The target is a DUF493 family protein from Victivallis.

Target sequence: MAKQIDPQKQELRFPVDWEFRVIVETAKAEAARPALAAVLEKYEQPPLLHNGLNSSSGRYQTFKAPATLISREMMEALAADLAAVEGVKFVL

Starting nanobody, numbered sequentially along the chain: QVQLQESGGGLVQAGGSLRLSCAASGRTDGIEAYGWYRQAPGKERELVATITSGGIIKYADSVRGRFTIARDNAKNTVYLQMNSLNPEDTAVYYCNAWLSYYYSDYSEDYWGQGTQVTVSS

Predicted starting complex, target first:
């Protein structure tokens, strides 16, 4: 079903505090972390990622990337830039 | 559990097109993303394209502008439209689904069996 944004579309009001879940290949996670932080900094968000609580089969790590989003356009653009980092499988 | 079934592979001449489908069945309500990956003989499996439930799409640089990923949520199906194919696209293409179990913080991915795409010159 619906995009993560779609269930919240009727209730989501900007500005909103959001937390992206960034799924990264374990082998690339160390290099990806500073690259993801740089993307957050580009959007004037804290460039600090938190380790996620999810465990995959060891092939993936989850980083949590908090952001204060001022519009849906910003949400989509920031998500797309995070997803473009090498080693990122998904941004959820 | 989730089962993924790919279809649409085959032999095609360079410059041609193919459309791959991946149908998900089973407990599909936890699927948060789909992906297409490919593996050529002697190479590592590589990302081709992904699409999330939020509509975020990513492509490998080698296929950008030629391949399009799309999903049909009602059918639990993800597609890969492949245009302007060249011999370097020859590989087994695999469907992948990423599931999160909302109430348990558990997540896992599932893979299909793969479908062969062969591009001849």
């Amino acid at each position: 079903m619906a995009k993560q944004i779609d269930p919240q579309k009727q209730e989501l009001r900007f500005p909103v505090d959001w937390e992206f879940r960034v799924i990264v290949e374990t082998a690339k996670a160390e290099a990806a972390r500073p690259a993801l932080a740089a993307v957050l900094e580009k959007y004037e968000q804290p460039p600090l990622l938190h380790n996620g609580l999810n465990s995959s089969s060891g092939r993936y790590q989850t980083f949590k990337a908090p952001a204060t989003l001022i519009s849906r356009e910003m949400m989509e653009a920031l998500a797309a830039d995070l997803a473009a980092v090498e080693g990122v499988k998904f941004v959820l | 559990q989730v089962q993924l079934q790919e279809s649409g592979g085959g032999l095609v001449q360079a410059g041609g097109s193919l459309r791959l489908s991946c149908a998900a069945s089973g407990r599909t309500d936890g699927i948060e993303a789909y992906g297409w990956y490919r593996q050529a003989p002697g190479k590592e499996r590589e990302l081709v394209a992904t699409i999330t439930s939020g509509g975020i799409i990513k492509y490998a640089d080698s296929v950008r502008g030629r391949f399009t990923i799309a999903r049909d949520n009602a059918k639990n199906t993800v597609y890969l439209q492949m245009n302007s194919l060249n011999p370097e696209d020859t590989a087994v293409y695999y469907c992948n689904a990423w599931l999160s179990y909302y109430y348990s913080d558990y997540s896992e991915d599932y893979w299909g069996q793969g479908t062969q795409v062969t591009v001849s010159s």

All structures and binding effects described here are computed predictions, not measurements.

Q: The starting nanobody has no reliable pose on the target, so its contacts are unknown. What comes of E32I in its CDR1 loop and T50V in CDR2?

A: The pair is expected to hurt. The variant cannot be placed reliably either, so no contacts explain the result. The starting design remains the parent.

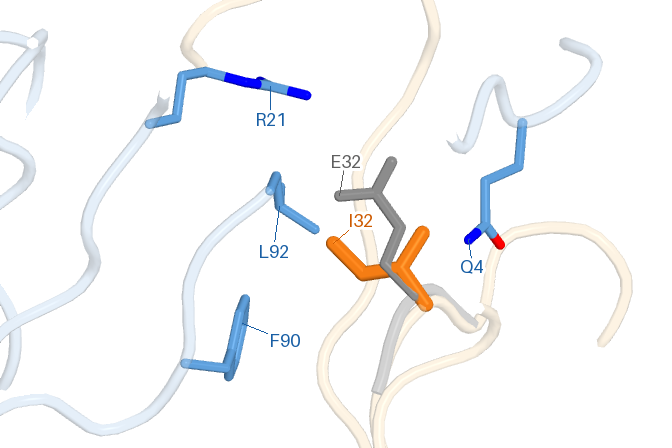
E32I is shown with target Q4, R21, F90 and L92, with the old side chain gray, the new one orange and target residues blue. In every panel, a dashed line is a polar contact in that particular model; the text goes by what most predictions agree on, which may be fewer bonds.

Q: Still without known contacts, what happens when A33G and T52S trim side chains in the same two loops?

A: This is computed to be favorable, and the variant becomes the parent. A pose emerges, with G33 grazing target F90 and S52 lightly touching target F90, V91 and L92. Smaller residues may let the loops approach this strand, though neither substitution can be credited alone.

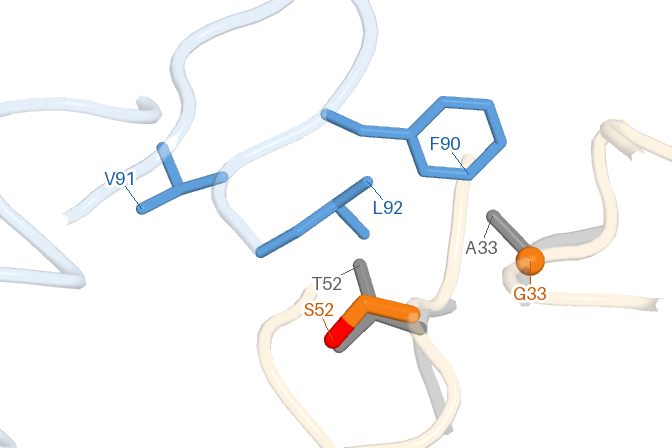
T52S and A33G are shown with target F90, V91 and L92.

Q: Binder Y34 in CDR1 brushes target F90, while I56 in CDR2 rests against target A79 and V91. How do Y34R and I56V fare?

A: They are expected to help, and both are kept. R34 still brushes F90, V56 retains the A79 contact, and binder S52 gains a hydrogen bond to the backbone of target V91. That bond may reflect a better seated CDR2.

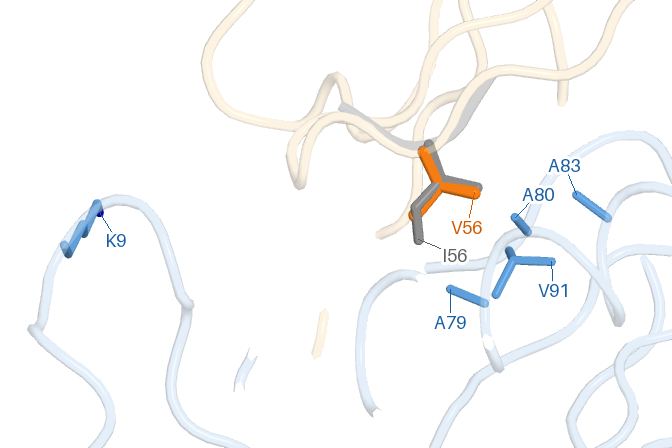
I56V is shown with target K9, A79, A80, A83 and V91.

Q: In CDR3, E108 hydrogen-bonds to target S56 and S57, while D109 forms salt bridges with target R59 and K89 and a hydrogen bond with Y60. What about E108Q with D109W?

A: The variant is computed to be strongly unfavorable and is dropped. It has no dependable pose, plausibly because two negative charges vanish beside a basic patch while a bulky ring arrives.

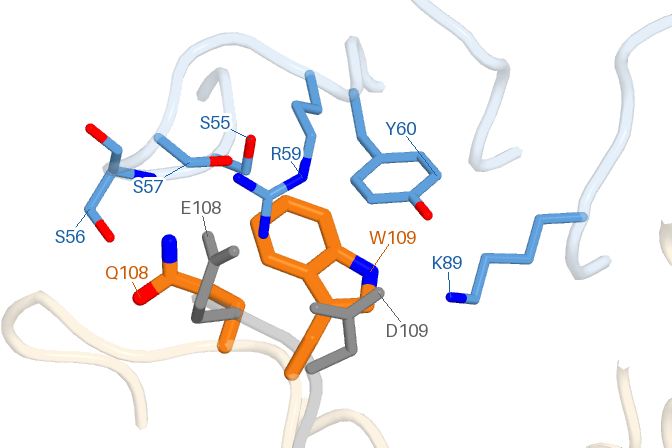
D109W and E108Q are laid onto the parent's pose, with target S55, S56, S57, R59, Y60 and K89.

Q: Binder G33 grazes target F90, and S104 in CDR3 has no lasting contact. What do G33Y and S104M do?

A: They are expected to hurt badly, so the parent stays. The pose becomes uncertain. Tyrosine crowding the target strand is the likelier cause, although the methionine is not tested separately.

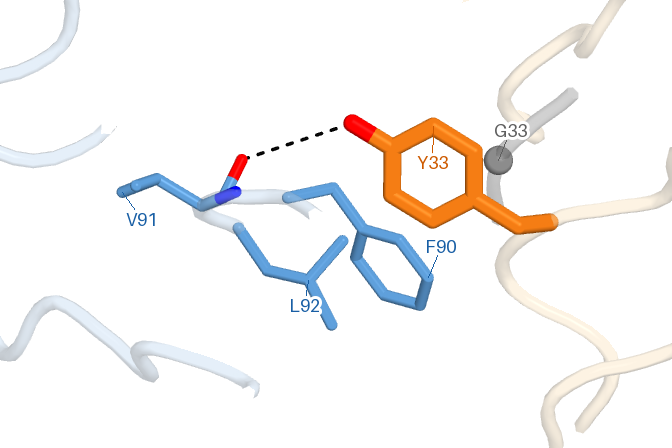
G33Y is shown with target F90, V91 and L92.

Q: Binder T50 hydrogen-bonds to the backbone of target K89 and lies against F90, while D105 in CDR3 leans on target L53. How does T50I with D105E compare?

A: The computed effect is very unfavorable, and neither is kept. No trustworthy pose remains. Isoleucine lacks the hydroxyl that lets threonine bond to a backbone, which may contribute.

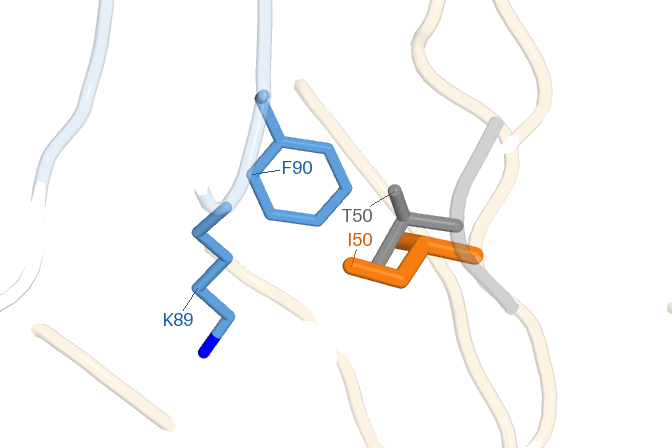
T50I is shown with target K89 and F90.

Q: In CDR3, Y103 makes no steady contact, and S107 shares a backbone-to-backbone hydrogen bond with target S56. What follows from Y103D and S107N?

A: The pair is predicted to be roughly neutral, and the parent is retained. D103 also finds no partner, while N107 only skims target S55, S56 and T62. The contacts do not explain why losing the bond costs so little.

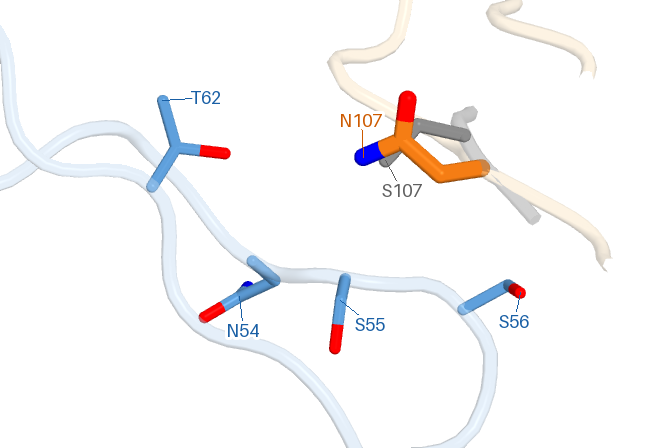
S107N is shown with target N54, S55, S56 and T62.

Q: W98 in CDR3 nestles against target I23, Y60, K89 and F90, and binder D105 meets target L53. What is the effect of W98K and D105V?

A: Together they are expected to hurt greatly and are discarded. The nanobody can no longer be placed with confidence. Lysine probably replaces a broad ring poorly on this largely nonpolar surface, and it brings a like charge near target K89.

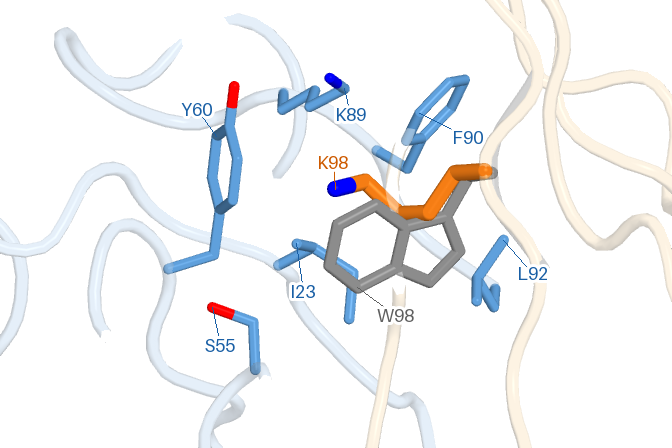
W98K is laid onto the parent's pose, with target I23, S55, Y60, K89, F90 and L92.

Q: Binder R34 lightly touches target F90, and D109 engages target R59, Y60 and K89. What happens with R34Y and D109K?

A: This variant is computed to be highly unfavorable, leaving the parent unchanged. It lacks a reliable pose. Since an earlier parent held a pose with Y34, suspicion falls on the charge reversal facing target R59 and K89.

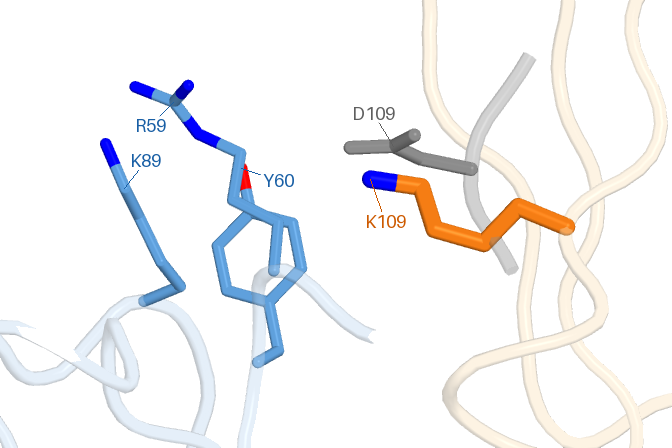
D109K is shown with target R59, Y60 and K89.

Q: In CDR3, N96 hydrogen-bonds to target K89, W98 covers the patch around target I23 and F90, S104 has no steady partner, and S107 pairs its backbone with target S56. What do N96D, W98Y, S104I and S107A do together?

A: The set is expected to help and gives a new parent. In a shifted pose, D96 forms a salt bridge with target K89, which also gains a hydrogen bond from binder framework residue Y37. Y98 covers the same patch, I104 stays free, and A107 keeps the backbone bond while taking over the target L53 contact from binder D105. The new charge pair is a plausible contributor, but the credit cannot be divided.

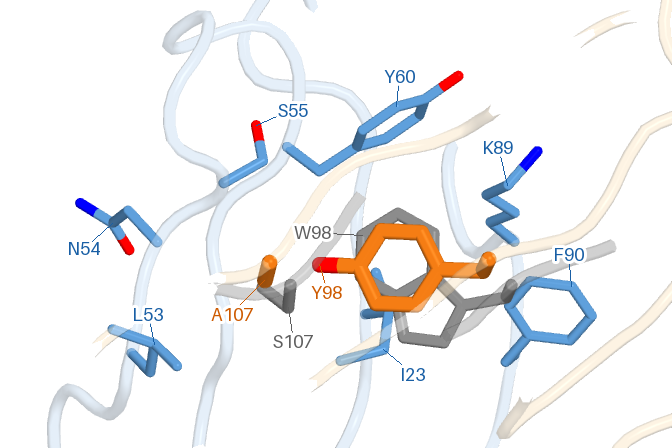
W98Y and S107A are shown with target I23, L53, N54, S55, Y60, K89 and F90.

Q: Binder D96 now pairs with target K89, while D105 only skims target L53 and S56. How do D96A and D105E fare?

A: They are computed to be strongly unfavorable and are set aside. A96 has no steady contact, E105 grazes L53, and binder Y98 loses its packing against target Y60 and K89. The missing salt bridge probably supported that packing.

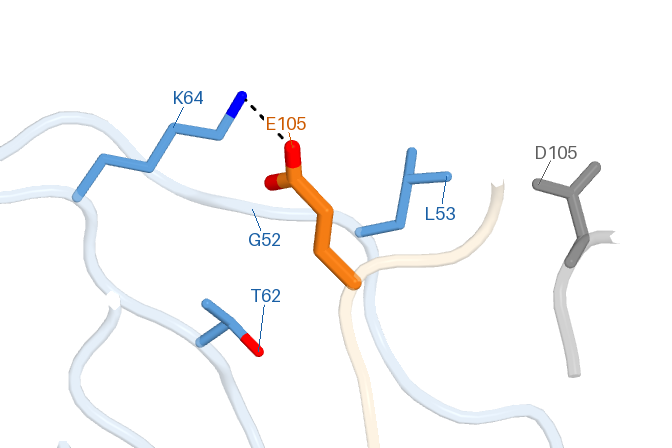
D105E is shown with target G52, L53, T62 and K64, with the parent laid onto the variant's pose.

Q: I57 in CDR2 just reaches target A83, and binder Y98 spans target I23, Y60, K89 and F90. What about I57V with Y98V?

A: Expected to hurt considerably, the pair is not kept. The pose shifts, and although V57 still reaches A83, V98 covers only K89 and F90. Valine seems too short to span the patch as an aromatic ring does.

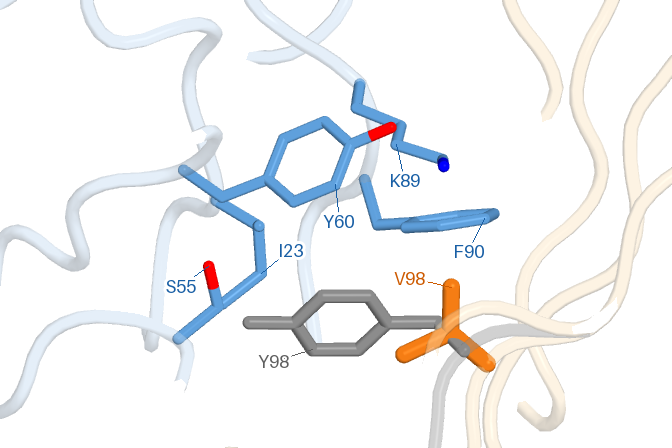
Y98V is shown with target I23, S55, Y60, K89 and F90.

Q: Binder R34 brushes target F90, and S52 hydrogen-bonds to the backbone of target V91. What comes of R34K and S52V?

A: The prediction is sharply unfavorable, and the parent stands. No convincing pose is found. Valine lacks serine's hydroxyl and branches like the original threonine, suggesting that position 52 suits a small, unbranched polar residue, though K34 may also matter.

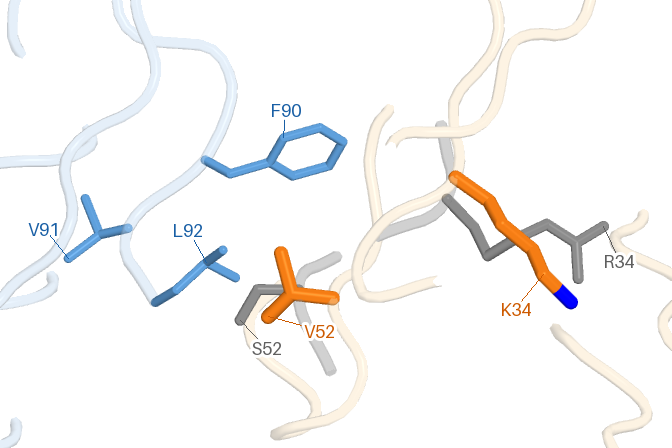
S52V and R34K are shown with target F90, V91 and L92.

Q: Binder A107 contacts target L53 and bonds to S56, while D109 bonds to target R59 and Y60. How do A107M and D109Y compare?

A: They are expected to hurt a great deal and are dropped. M107 lies against target I23, N54, S55 and Y60, and Y109 against Y60, but the polar bonds at both positions disappear. Binder Y98 also loses some packing. Added bulk apparently cannot repay these losses.

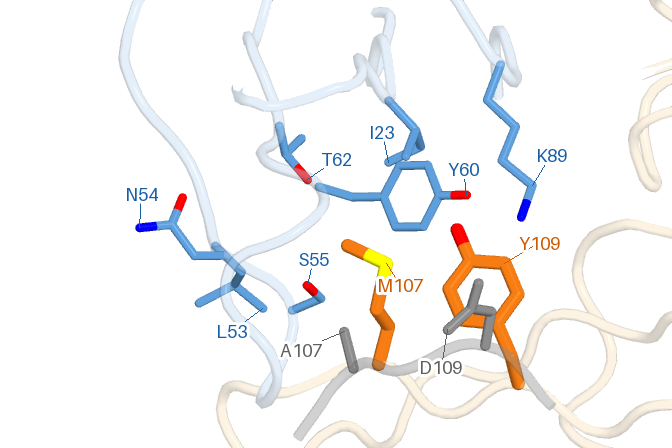
A107M and D109Y are shown with target I23, L53, N54, S55, Y60, T62 and K89.

Q: I51 in CDR2 grazes target F90, while binder E108 has a hydrogen bond to target S57 and a salt bridge to R59. What do I51T and E108S do?

A: The variant is computed to be very unfavorable and is not adopted. T51 still grazes F90, but the pose moves and S108 bonds to target S56 instead. Losing glutamate's reach and charge likely loosens the hold on this target loop.

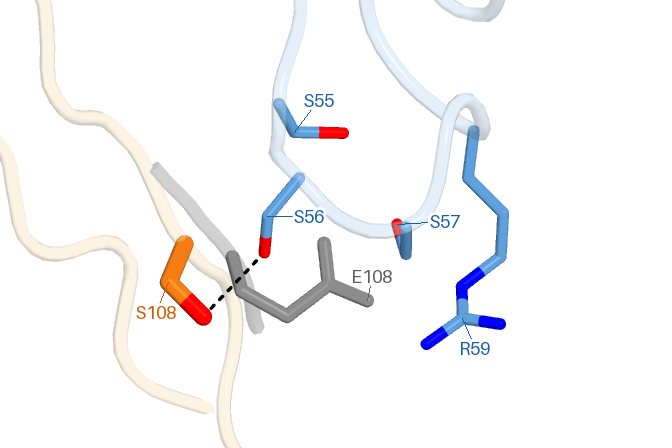
E108S is shown with target S55, S56, S57 and R59.

Q: Binder G33, T50 and Y98 all meet the target strand around F90, and S53 in CDR2 skims target Q4, I5, D6 and L92. What follows from G33W, T50I, S53M and Y98G?

A: The combination is expected to hurt severely, so the parent remains. There is no reliable pose to inspect. Crowding at 33, the lost hydroxyl at 50 and the missing ring at 98 could each contribute.

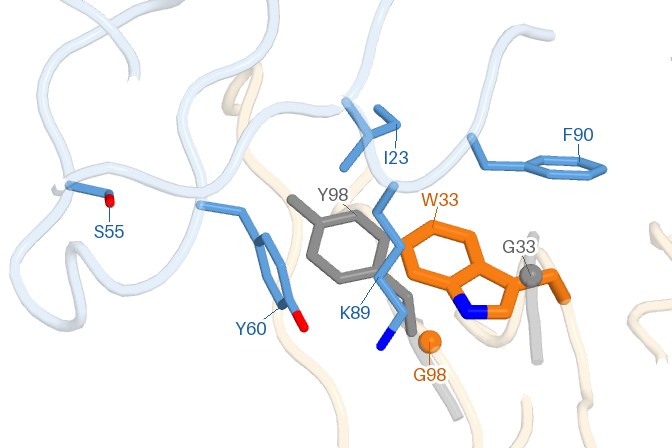
Y98G and G33W are shown with target I23, S55, Y60, K89 and F90.

Q: Binder R34 sits at the fringe of target F90, and D109 bonds to target R59 and Y60. What is the effect of R34E and D109I?

A: It is computed to be unfavorable, and neither is carried forward. E34 stays peripheral, while I109 rests on target Y60 and K89 without aspartate's polar bonds. The pose shifts and binder S53 and G54 gain hydrogen bonds to target D6, perhaps offsetting part of the loss.

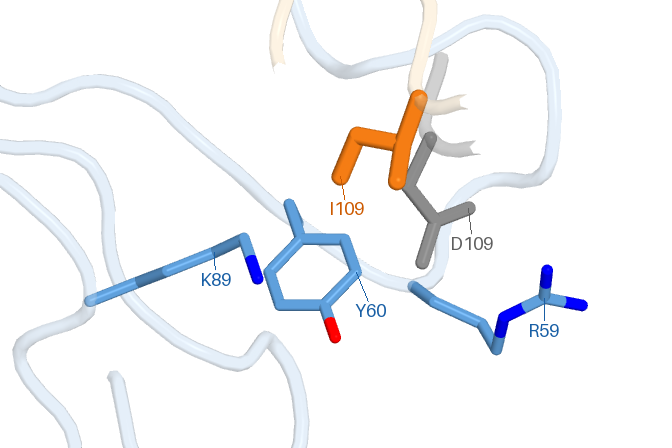
D109I is shown with target R59, Y60 and K89.

Q: G30 in CDR1 has no steady contact, and S100 in CDR3 lightly touches target L53. How do G30D and S100M fare?

A: These are expected to hurt, and the parent is kept. D30 finds no partner, and M100 skims target R21, I23, T62 and L92. Binder D105 gains a salt bridge to target K64, but binder E32 loses one to R21. Methionine may be disturbing its neighbors' contacts while adding little itself.

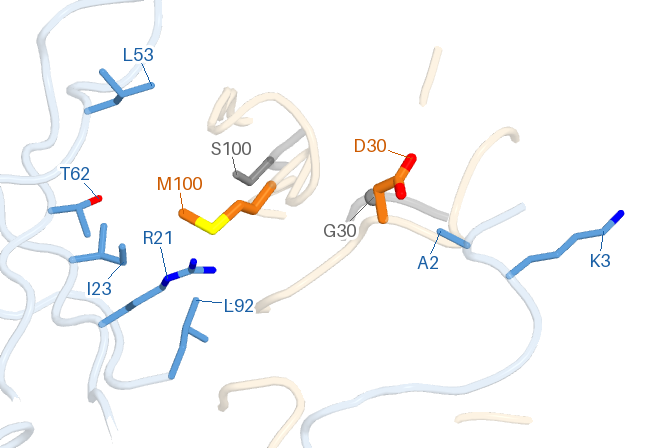
S100M and G30D are shown with target A2, K3, R21, I23, L53, T62 and L92.

Q: In CDR3, Y102 only brushes target L53, and Y103 has no lasting contact. What happens with Y102A and Y103S?

A: The pair is computed to be favorable and is kept. Neither new residue makes a steady contact, so the contacts do not explain the gain. Shedding two largely idle rings may help the loop settle.

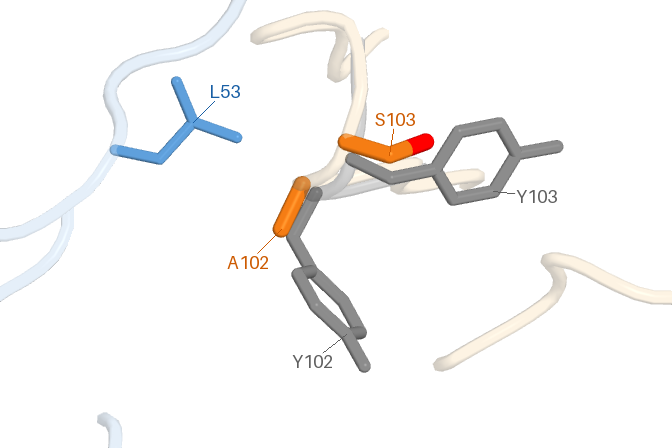
Y102A and Y103S are shown with target L53.

This variant is the best overall, with a confidently modelled interface and far more favorable predicted binding than the start. It carries A33G, Y34R, T52S, I56V, N96D, W98Y, Y102A, Y103S, S104I and S107A.

Final sequence: QVQLQESGGGLVQAGGSLRLSCAASGRTDGIEGRGWYRQAPGKERELVATISSGGVIKYADSVRGRFTIARDNAKNTVYLQMNSLNPEDTAVYYCDAYLSYASIDYAEDYWGQGTQVTVSS

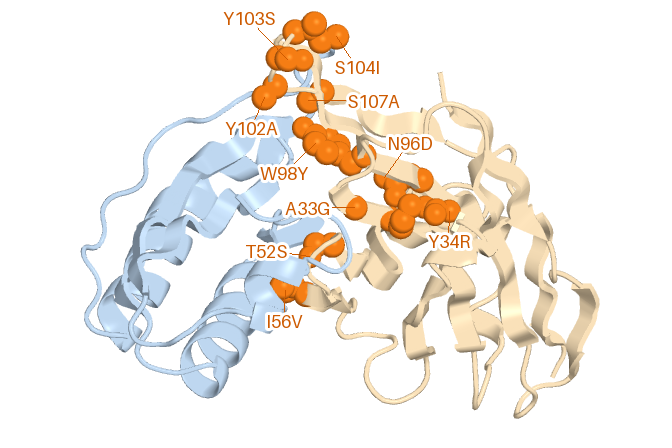
The final complex shows the target in pale blue, the binder in pale orange, and side chains that differ from the start as orange spheres.

The predictions favor a binder that fits closely along the target's K89 to L92 strand, although individual preferences are inferred from grouped substitutions. That means glycine at binder position 33 and small hydroxyl side chains, T50 and S52, that bond to the target backbone. Around them, binder E32 pairs with target R21, binder V56 rests on target A79, and binder K58 bonds to the backbone of target A83, V85 and V88.

In CDR3, they favor an aromatic ring at 98 across target I23, Y60, K89 and F90, an acid at 96 for target K89, and acids at 108 and 109 for target R59. Alanine suits 107, where the backbone pairs with target S56, and small residues suit 102 and 103. The changes to avoid are added bulk at 33, loss of the hydroxyls at 50 and 52, loss of the ring at 98, and removal or reversal of the negative charges facing target R59 and K89.